How can an antibody grip a surface where aromatic rings, which favor burial, lie beside aspartates and serines, which need water or polar partners? That is the problem at this site on a bacterial polymerase beta nucleotidyltransferase domain-containing protein.

The target sequence is: MQRLLTENIDRIRALCISYNVKSLFAFGSVCTDRFNEESDVDLLISFNPMEYGEYADTYFELAEKFENLLHRPVDLVTDKSLSNPYFIESINQTKTLIYGA

The starting antibody Fv is: VH: QVQLVQSGAEVKKPGSSVKVSCKASGGKLRKYLIHWVRQAPGQGLEWMGIILPLFDSRYYNQRFKGRVTITADESTSTAYMELSSLRSEDTAVYYCAREPIRADLVGAKTVWGQGTLVTVSS VL: DIVMTQTPLSLSVTPGQPASISCRSSQSLVDDNGITYLHWYLQKPGQSPQLLIYEASNLASGVPDRFSGSGSGTDFTLKISRVEAEDVGVYYCMQMFKEPATFGQGTKLEIK

Co-folded model of the target and the binder:
Amino acid sequence: MQRLLTENIDRIRALCISYNVKSLFAFGSVCTDRFNEESDVDLLISFNPMEYGEYADTYFELAEKFENLLHRPVDLVTDKSLSNPYFIESINQTKTLIYGA
Amino acid sequence: QVQLVQSGAEVKKPGSSVKVSCKASGGKLRKYLIHWVRQAPGQGLEWMGIILPLFDSRYYNQRFKGRVTITADESTSTAYMELSSLRSEDTAVYYCAREPIRADLVGAKTVWGQGTLVTVSS
Amino acid sequence: DIVMTQTPLSLSVTPGQPASISCRSSQSLVDDNGITYLHWYLQKPGQSPQLLIYEASNLASGVPDRFSGSGSGTDFTLKISRVEAEDVGVYYCMQMFKEPATFGQGTKLEIK
């Protein structure tokens, strides 16, 4: 897990608590030696149950706060937004837990 | 607005190899999956394989068994498909197709290249 | 490999009339989460294929609502409520549930 994430881990976890996050995983280059100054931060997120309208506001606010915290573009992917079976297989083999169970 | 531009038509001899390029005019390849599909003259579509640049993962149709190599170069926004040990039955139009990782964008951002005719003749 | 069987292979339709294309898979295309890995493409004359319908029933962006997709398990249908001249071409179903992804043979739609 990249230094960018480990140096900010307490603040990342605090945001997850504040925004009703069930689990947060890192995936993609941020989990590898290929991560560089031009790399996006790819995060897989699941939320605890909430109203759908509250969900959308929570999603966009949290994505913005992660980008501000990490000073990087953040690609915040929800488990509900994944449907390609090759992608699901690859993410499940490579993801790293940041927060939750 | 985004286009996939493929390399030009090629004429090849049996036993040689061909490498077709597929360049995206915008967007980072890592946010997409790239399929390769071919169509022999007068025939239907045949899936050859897929690359997931984000993971450097590749899946191939075993019908081609070791003859297909799919790669991607993020710095040039270009994907490649190489087919080796060419035979006359490999004469086809070869397409790349780019599918977004996010399912909610599949309907809006799935695009195909224009196709590349590869003719294998002696 | 999952075999995809389309019927009919050729269809000639009077403009304004409905059309229906069937696609059958040799095994279920639905995963444990209820996602159906069945897509429909149209290849117009002289063009590359284009996505029409993804995950059995979702219309791609810019596809007219006279197109619809339905079905589950192994039996799928593409319907056009009122065929127009611009609908001519070859329609393909495709599964992406099991490696390798496979296409149906195609259904050629013509205006009579």

H: and L: mark the antibody's heavy and light chains, and target residues have no prefix. Numbering is sequential along each chain. All structures and outcomes here are computed rather than measured, with each swap judged from its predicted interface. Every step is compared with the baseline, the best design so far.

What does L:M96→T do in CDR-L3? Predicted affinity falls sharply, and the swap is dropped. Methionine rests against P85 and Y86, whereas with threonine the complex cannot be modelled reliably. The short side chain may leave this space underfilled, but no dependable contacts confirm that.

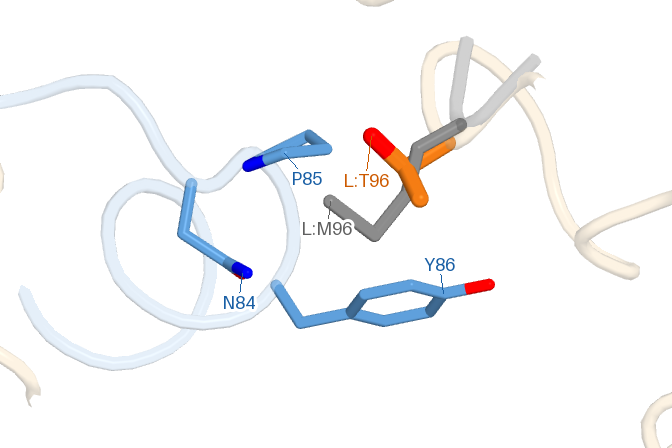
L:M96→T beside N84, P85 and Y86, with the old side chain gray, the new one orange and target residues blue. Throughout, dashed lines are the polar contacts of just the one model drawn; the text goes by what most predictions agree on, which may be fewer bonds.

How does H:L52→I + L:M96→I fare? Predicted affinity rises, and both swaps enter the baseline. In CDR-H2, H:I52 keeps leucine's contacts with Y86 and F87. L:I96 holds P85 but loses Y86, and the salt bridges from H:K28 and H:K31 to D40 disappear. These contacts do not explain the gain, and neither swap can be credited alone.

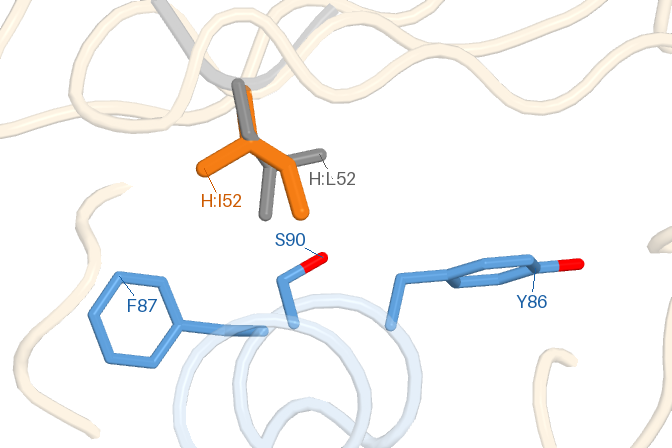
H:L52→I near Y86, F87 and S90.

What follows from H:F55→R in CDR-H2? A steep fall in predicted affinity rules it out. Phenylalanine lies among F27, F87, S90, I91 and T94. Arginine reaches the same residues and hydrogen-bonds to T94, but H:S57 and H:Y59 lose their bonds to S90. Burying a charge in this largely nonpolar patch is probably costly.

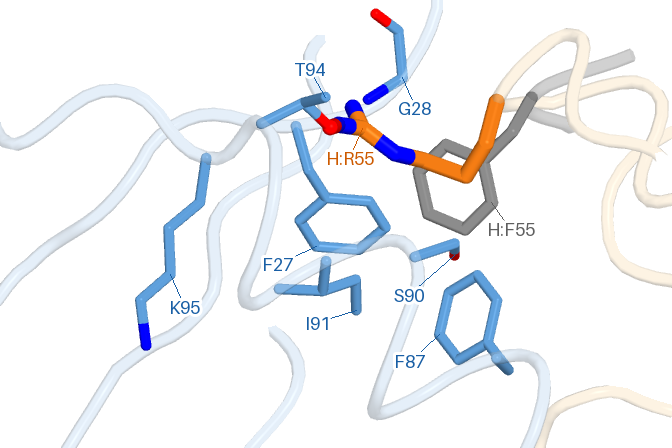
H:F55→R among F27, F87, S90, I91 and T94.

Does H:I101→L in CDR-H3 matter? Predicted affinity falls, so isoleucine stays. Both isomers touch F87, but with leucine here, H:L54 leaves F87 and meets D42. Moving the side chain's branch point may disturb the packing around that ring.

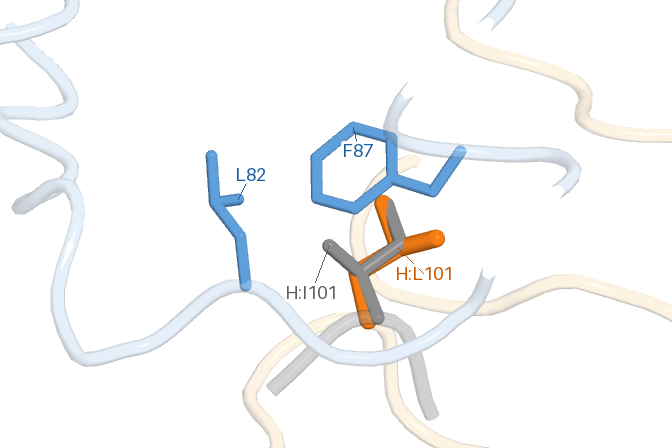
H:I101→L beside L82 and F87.

What about H:L33→H in CDR-H1? Predicted affinity falls a long way, and leucine is retained. It sits against N84, while the histidine variant yields no trustworthy arrangement of the complex. A rigid, polar ring may fit poorly here.

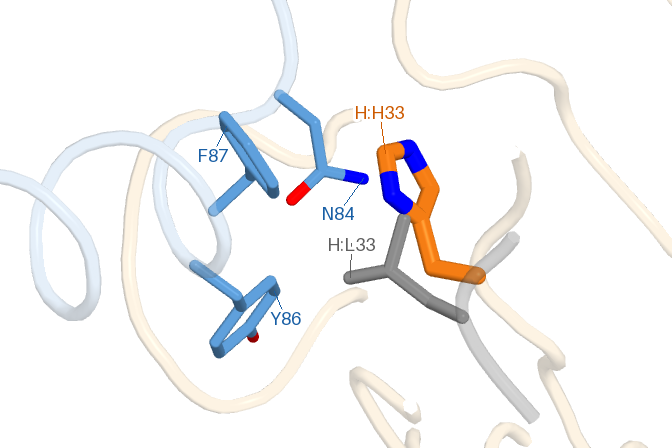
H:L33→H near N84, Y86 and F87.

What comes of L:Y37→W + L:E99→V? Predicted affinity holds about level, leaving the baseline unchanged. In CDR-L1, tryptophan gives up tyrosine's hydrogen bond to the S83 backbone and spreads across S83, N84 and P85. In CDR-L3, valine touches Y86 as glutamate does, suggesting that this contact needs no charge.

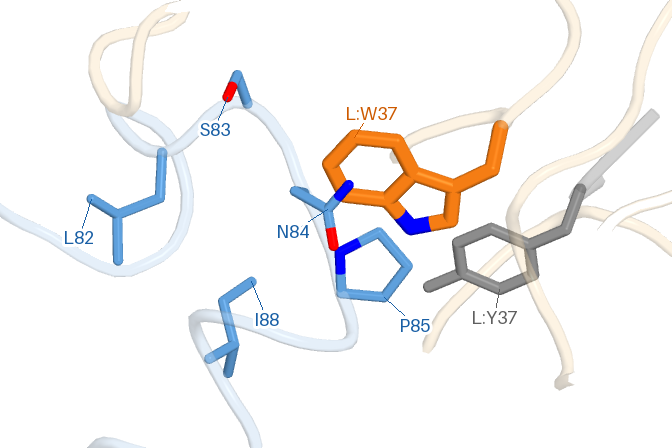
L:Y37→W alongside S83, N84 and P85.

And L:Y37→I + L:E55→N? Predicted affinity hardly moves, and neither swap is kept. L:Y37 and the CDR-L2 residue L:E55 both hydrogen-bond to S83, which their replacements only graze. Those bonds seem to add little, perhaps because water serves S83 about as well.

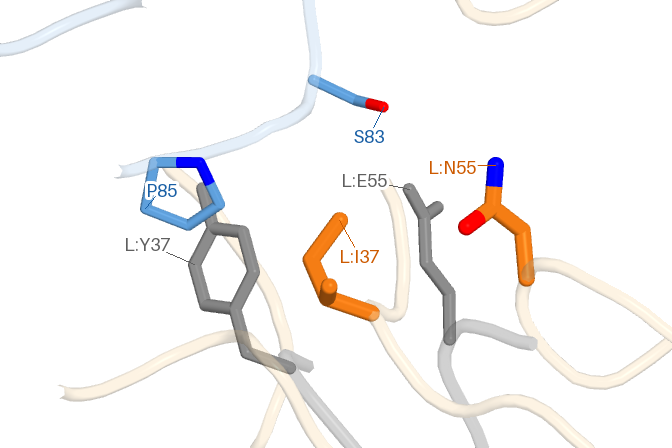
L:Y37→I + L:E55→N near S83 and P85.

Where does H:F55→L + L:F97→L lead? Predicted affinity rises greatly, making this the new baseline. H:L55 loses T94 but keeps F27, F87, S90 and I91, while H:Y59 now leans on S90 without a hydrogen bond. In CDR-L3, L:97 only brushes P85 before and after. Leucine may fit the nonpolar patch at H:55 more easily than a ring, though this step does not separate the swaps.

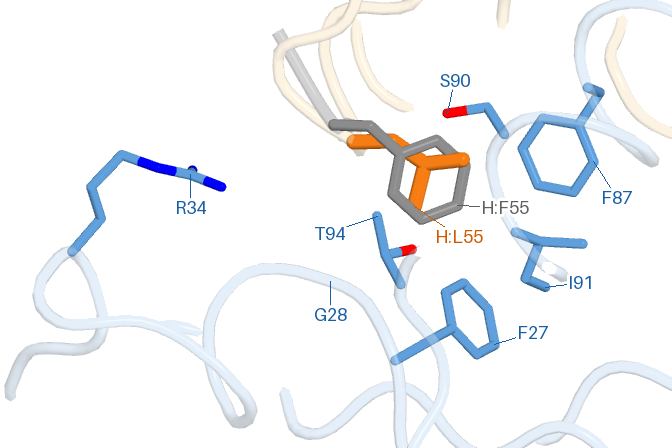
H:F55→L among F27, F87, S90, I91 and T94.

What is the effect of H:L33→I + L:I96→Q? Predicted affinity is about the same, and the baseline stands. H:I33 still meets N84. Glutamine reaches Y86 as well as P85, while L:E99 loses Y86. In this pairing L:96 accepts a polar group, so polarity alone is unlikely to explain the threonine result.

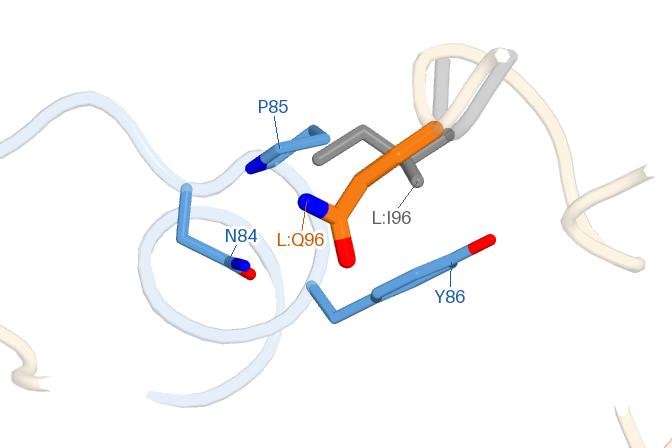
L:I96→Q beside N84, P85 and Y86.

How does L:Y37→I + L:E99→I compare? With predicted affinity essentially unchanged, the pair is set aside. L:I37 keeps P85 but loses S83, and L:I99 takes over glutamate's contact with Y86. The backbones of L:I96 and L:K98 gain hydrogen bonds to Y86, possibly offsetting the loss.

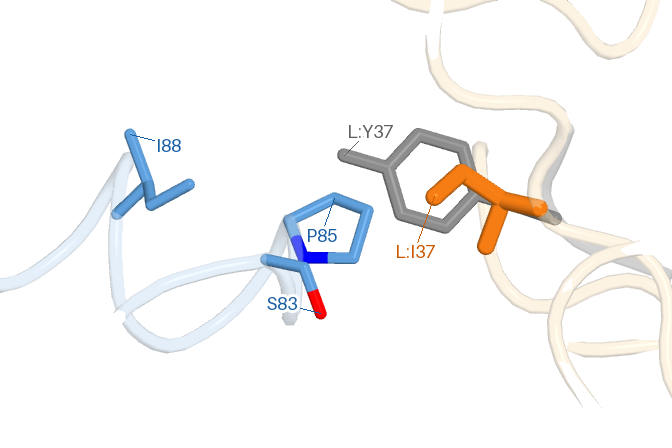
L:Y37→I near S83, P85 and I88.

What does H:L54→I do in CDR-H2? Predicted affinity rises, and the swap joins the baseline. Isoleucine preserves leucine's contacts with F27 and F87 and also touches D42. Branching nearer the backbone seems to suit this border between aromatic and acidic residues.

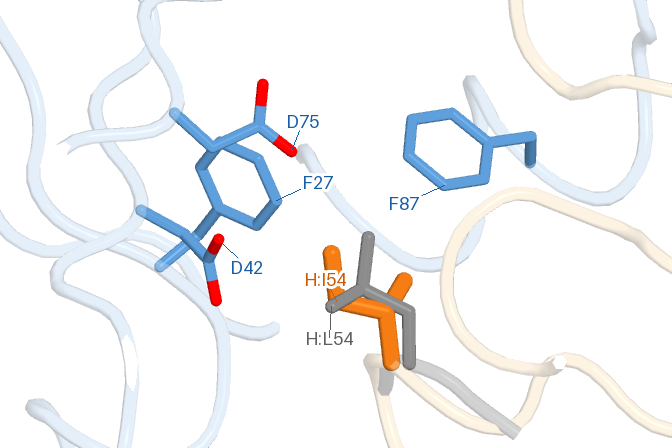
H:L54→I among F27, D42, D75 and F87.

What happens with H:I54→Q + H:E99→T? Predicted affinity falls heavily, and both swaps are discarded. Glutamine hydrogen-bonds to D42 and D75 but abandons F27 and F87. In CDR-H3, the shorter threonine loses glutamate's bond to N84 and finds no lasting partner. Either loss could matter, and the new bonds apparently do not compensate.

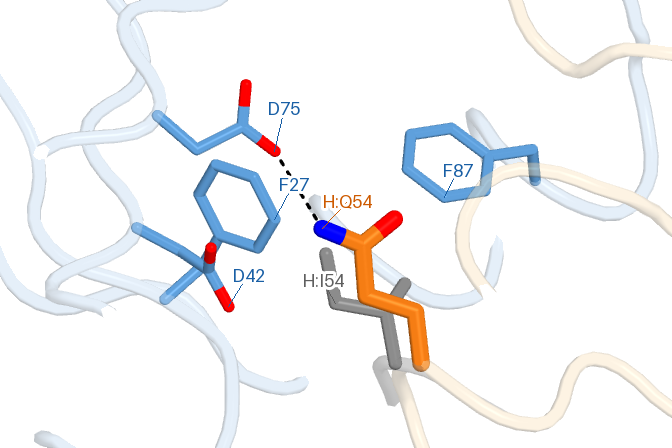
H:I54→Q among F27, D42, D75 and F87.

How about H:R30→N + H:A103→R? Predicted affinity falls, so the baseline remains. In CDR-H1, H:R30 forms salt bridges with D40, D42 and D75, none of which the short, neutral asparagine steadily engages. In CDR-H3, H:R103 keeps alanine's backbone bond to S81 and adds contacts from K80 to S83. Leaving the acidic cluster unpaired is a plausible cost, although H:D56 also loses its salt bridge to R34.

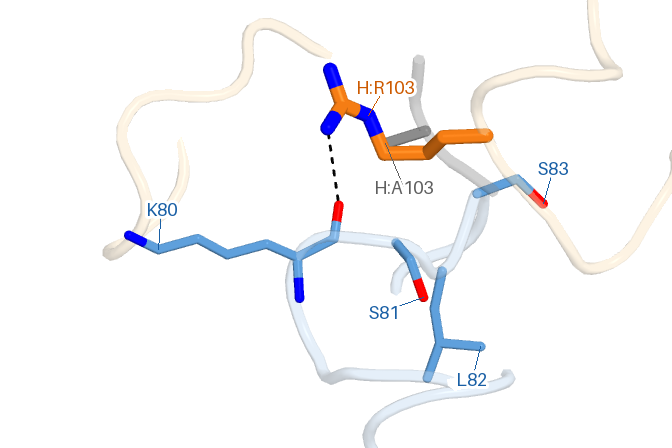
H:A103→R alongside K80, S81, L82 and S83.

What results from H:I101→L + L:Y37→W? This step brings a fall in predicted affinity and is not kept. H:L101 still touches F87 and gains backbone bonds to S83, while tryptophan trades tyrosine's hydrogen bond for broader contact. H:I54 loses F87, and H:D56 loses R34. The resemblance to H:I101→L alone points to leucine as the likelier cause.

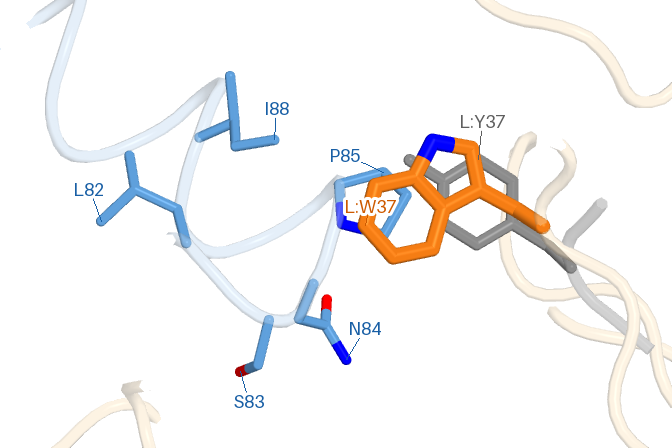
L:Y37→W near S83, N84, P85 and I88.

How does the design respond to H:Y59→I + H:A103→Y? Its predicted affinity falls steeply, and the pair is rejected. In CDR-H2, H:Y59 spans Y86 and E89, but isoleucine reaches only Y86, which H:W47 and H:I52 cease to touch. H:Y103 retains the backbone bond to S81 and adds contact with S83. A looser enclosure of Y86 may be responsible, though either swap could contribute.

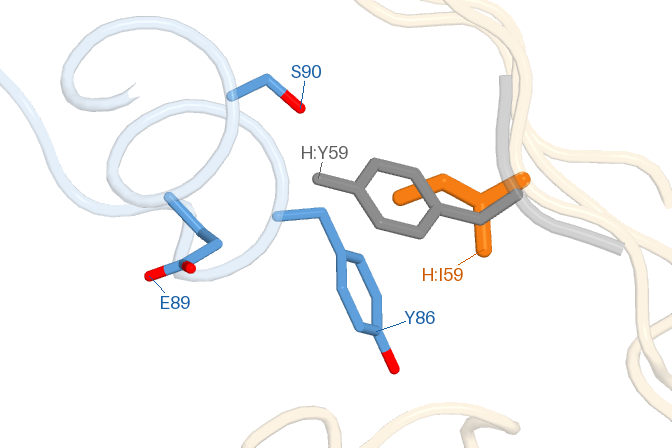
H:Y59→I beside Y86, E89 and S90.

Does H:R30→Y make a difference? Predicted affinity stays roughly level, and arginine remains. Tyrosine replaces the salt bridges with a hydrogen bond to D42, while H:K31 comes against D75. A positive charge at H:30 thus seems optional, perhaps provided the side chain still reaches the acids.

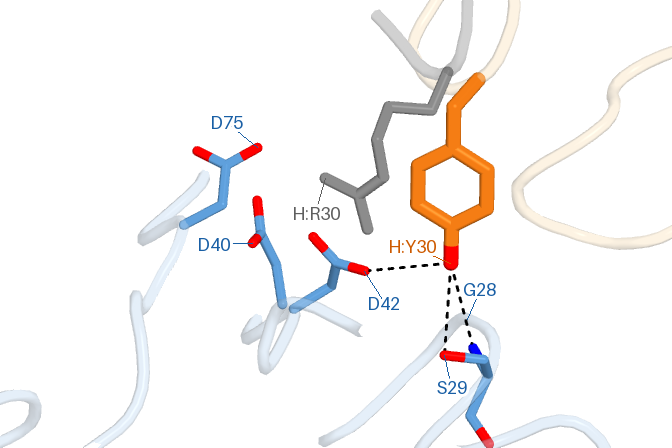
H:R30→Y near D40, D42 and D75.

What does H:I52→Y + L:Y37→R bring? Predicted affinity falls sharply, and neither swap is adopted. Each new residue keeps its predecessor's partners: Y86 and F87 for H:Y52, S83 and P85 for L:R37. However, H:W47 and H:I50 lose Y86, and H:L55 loses F27. The bulky tyrosine may displace its neighbors, but arginine's role is not isolated.

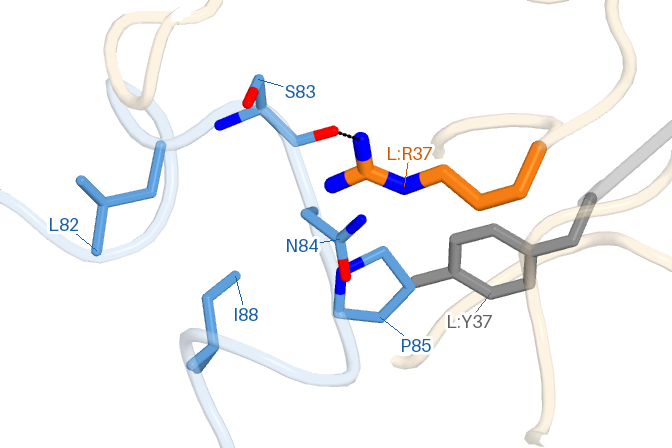
L:Y37→R alongside S83, N84 and P85.

How does H:I50→L + L:E99→P turn out? Little changes in predicted affinity, so the baseline is kept. Leucine in CDR-H2 and proline in CDR-L3 both preserve contact with Y86. The framework residue H:W47 loses that ring while H:Y59 and L:I96 gain hydrogen bonds, and these shifts may roughly cancel.

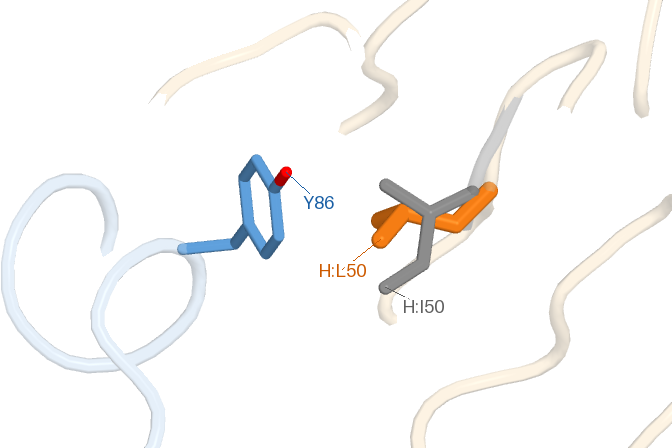
H:I50→L beside Y86.

The best design overall carries H:L52→I + H:L54→I + H:F55→L + L:M96→I + L:F97→L, and its predicted affinity is far above that of the start.

Its sequence is: VH: QVQLVQSGAEVKKPGSSVKVSCKASGGKLRKYLIHWVRQAPGQGLEWMGIIIPILDSRYYNQRFKGRVTITADESTSTAYMELSSLRSEDTAVYYCAREPIRADLVGAKTVWGQGTLVTVSS VL: DIVMTQTPLSLSVTPGQPASISCRSSQSLVDDNGITYLHWYLQKPGQSPQLLIYEASNLASGVPDRFSGSGSGTDFTLKISRVEAEDVGVYYCMQILKEPATFGQGTKLEIK

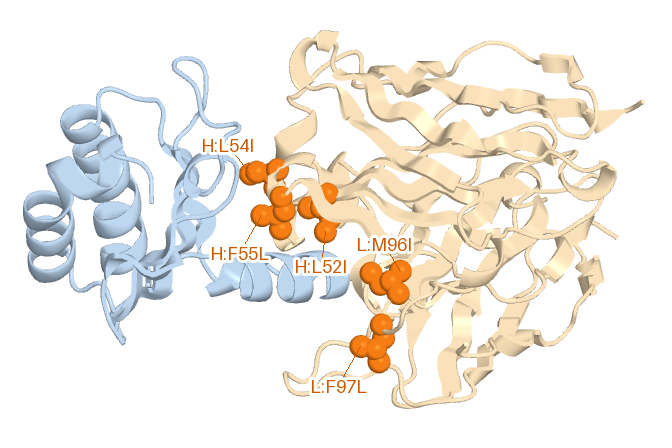
The whole final complex, with the target pale blue, the binder pale orange and side chains that differ from the start as orange spheres.

Against this target, the predictions favor closely fitted nonpolar side chains around F27, Y86, F87 and I91. CDR-H2 supplies much of this surface, with isoleucine at H:52 and H:54, leucine at H:55 and tyrosine at H:59, supported by isoleucine at H:101. Shape counts, since isoleucine outperforms leucine at both H:54 and H:101. Around N84 and P85, the favored design has an aliphatic residue at H:33, a hydrogen-bonding glutamate at H:99 and something larger than threonine at L:96.

At the edges there is more freedom: arginine or tyrosine at H:30 can meet the aspartates, and L:37, L:55 and L:99 accept some quite different side chains. The predictions argue against arginine at H:55, histidine at H:33 and threonine at L:96 and, on the weaker evidence of paired swaps, against a bulky H:52, a polar H:54 or a smaller H:59. Above all, they disfavor gaining polar contacts at the expense of packing around the target's aromatic rings.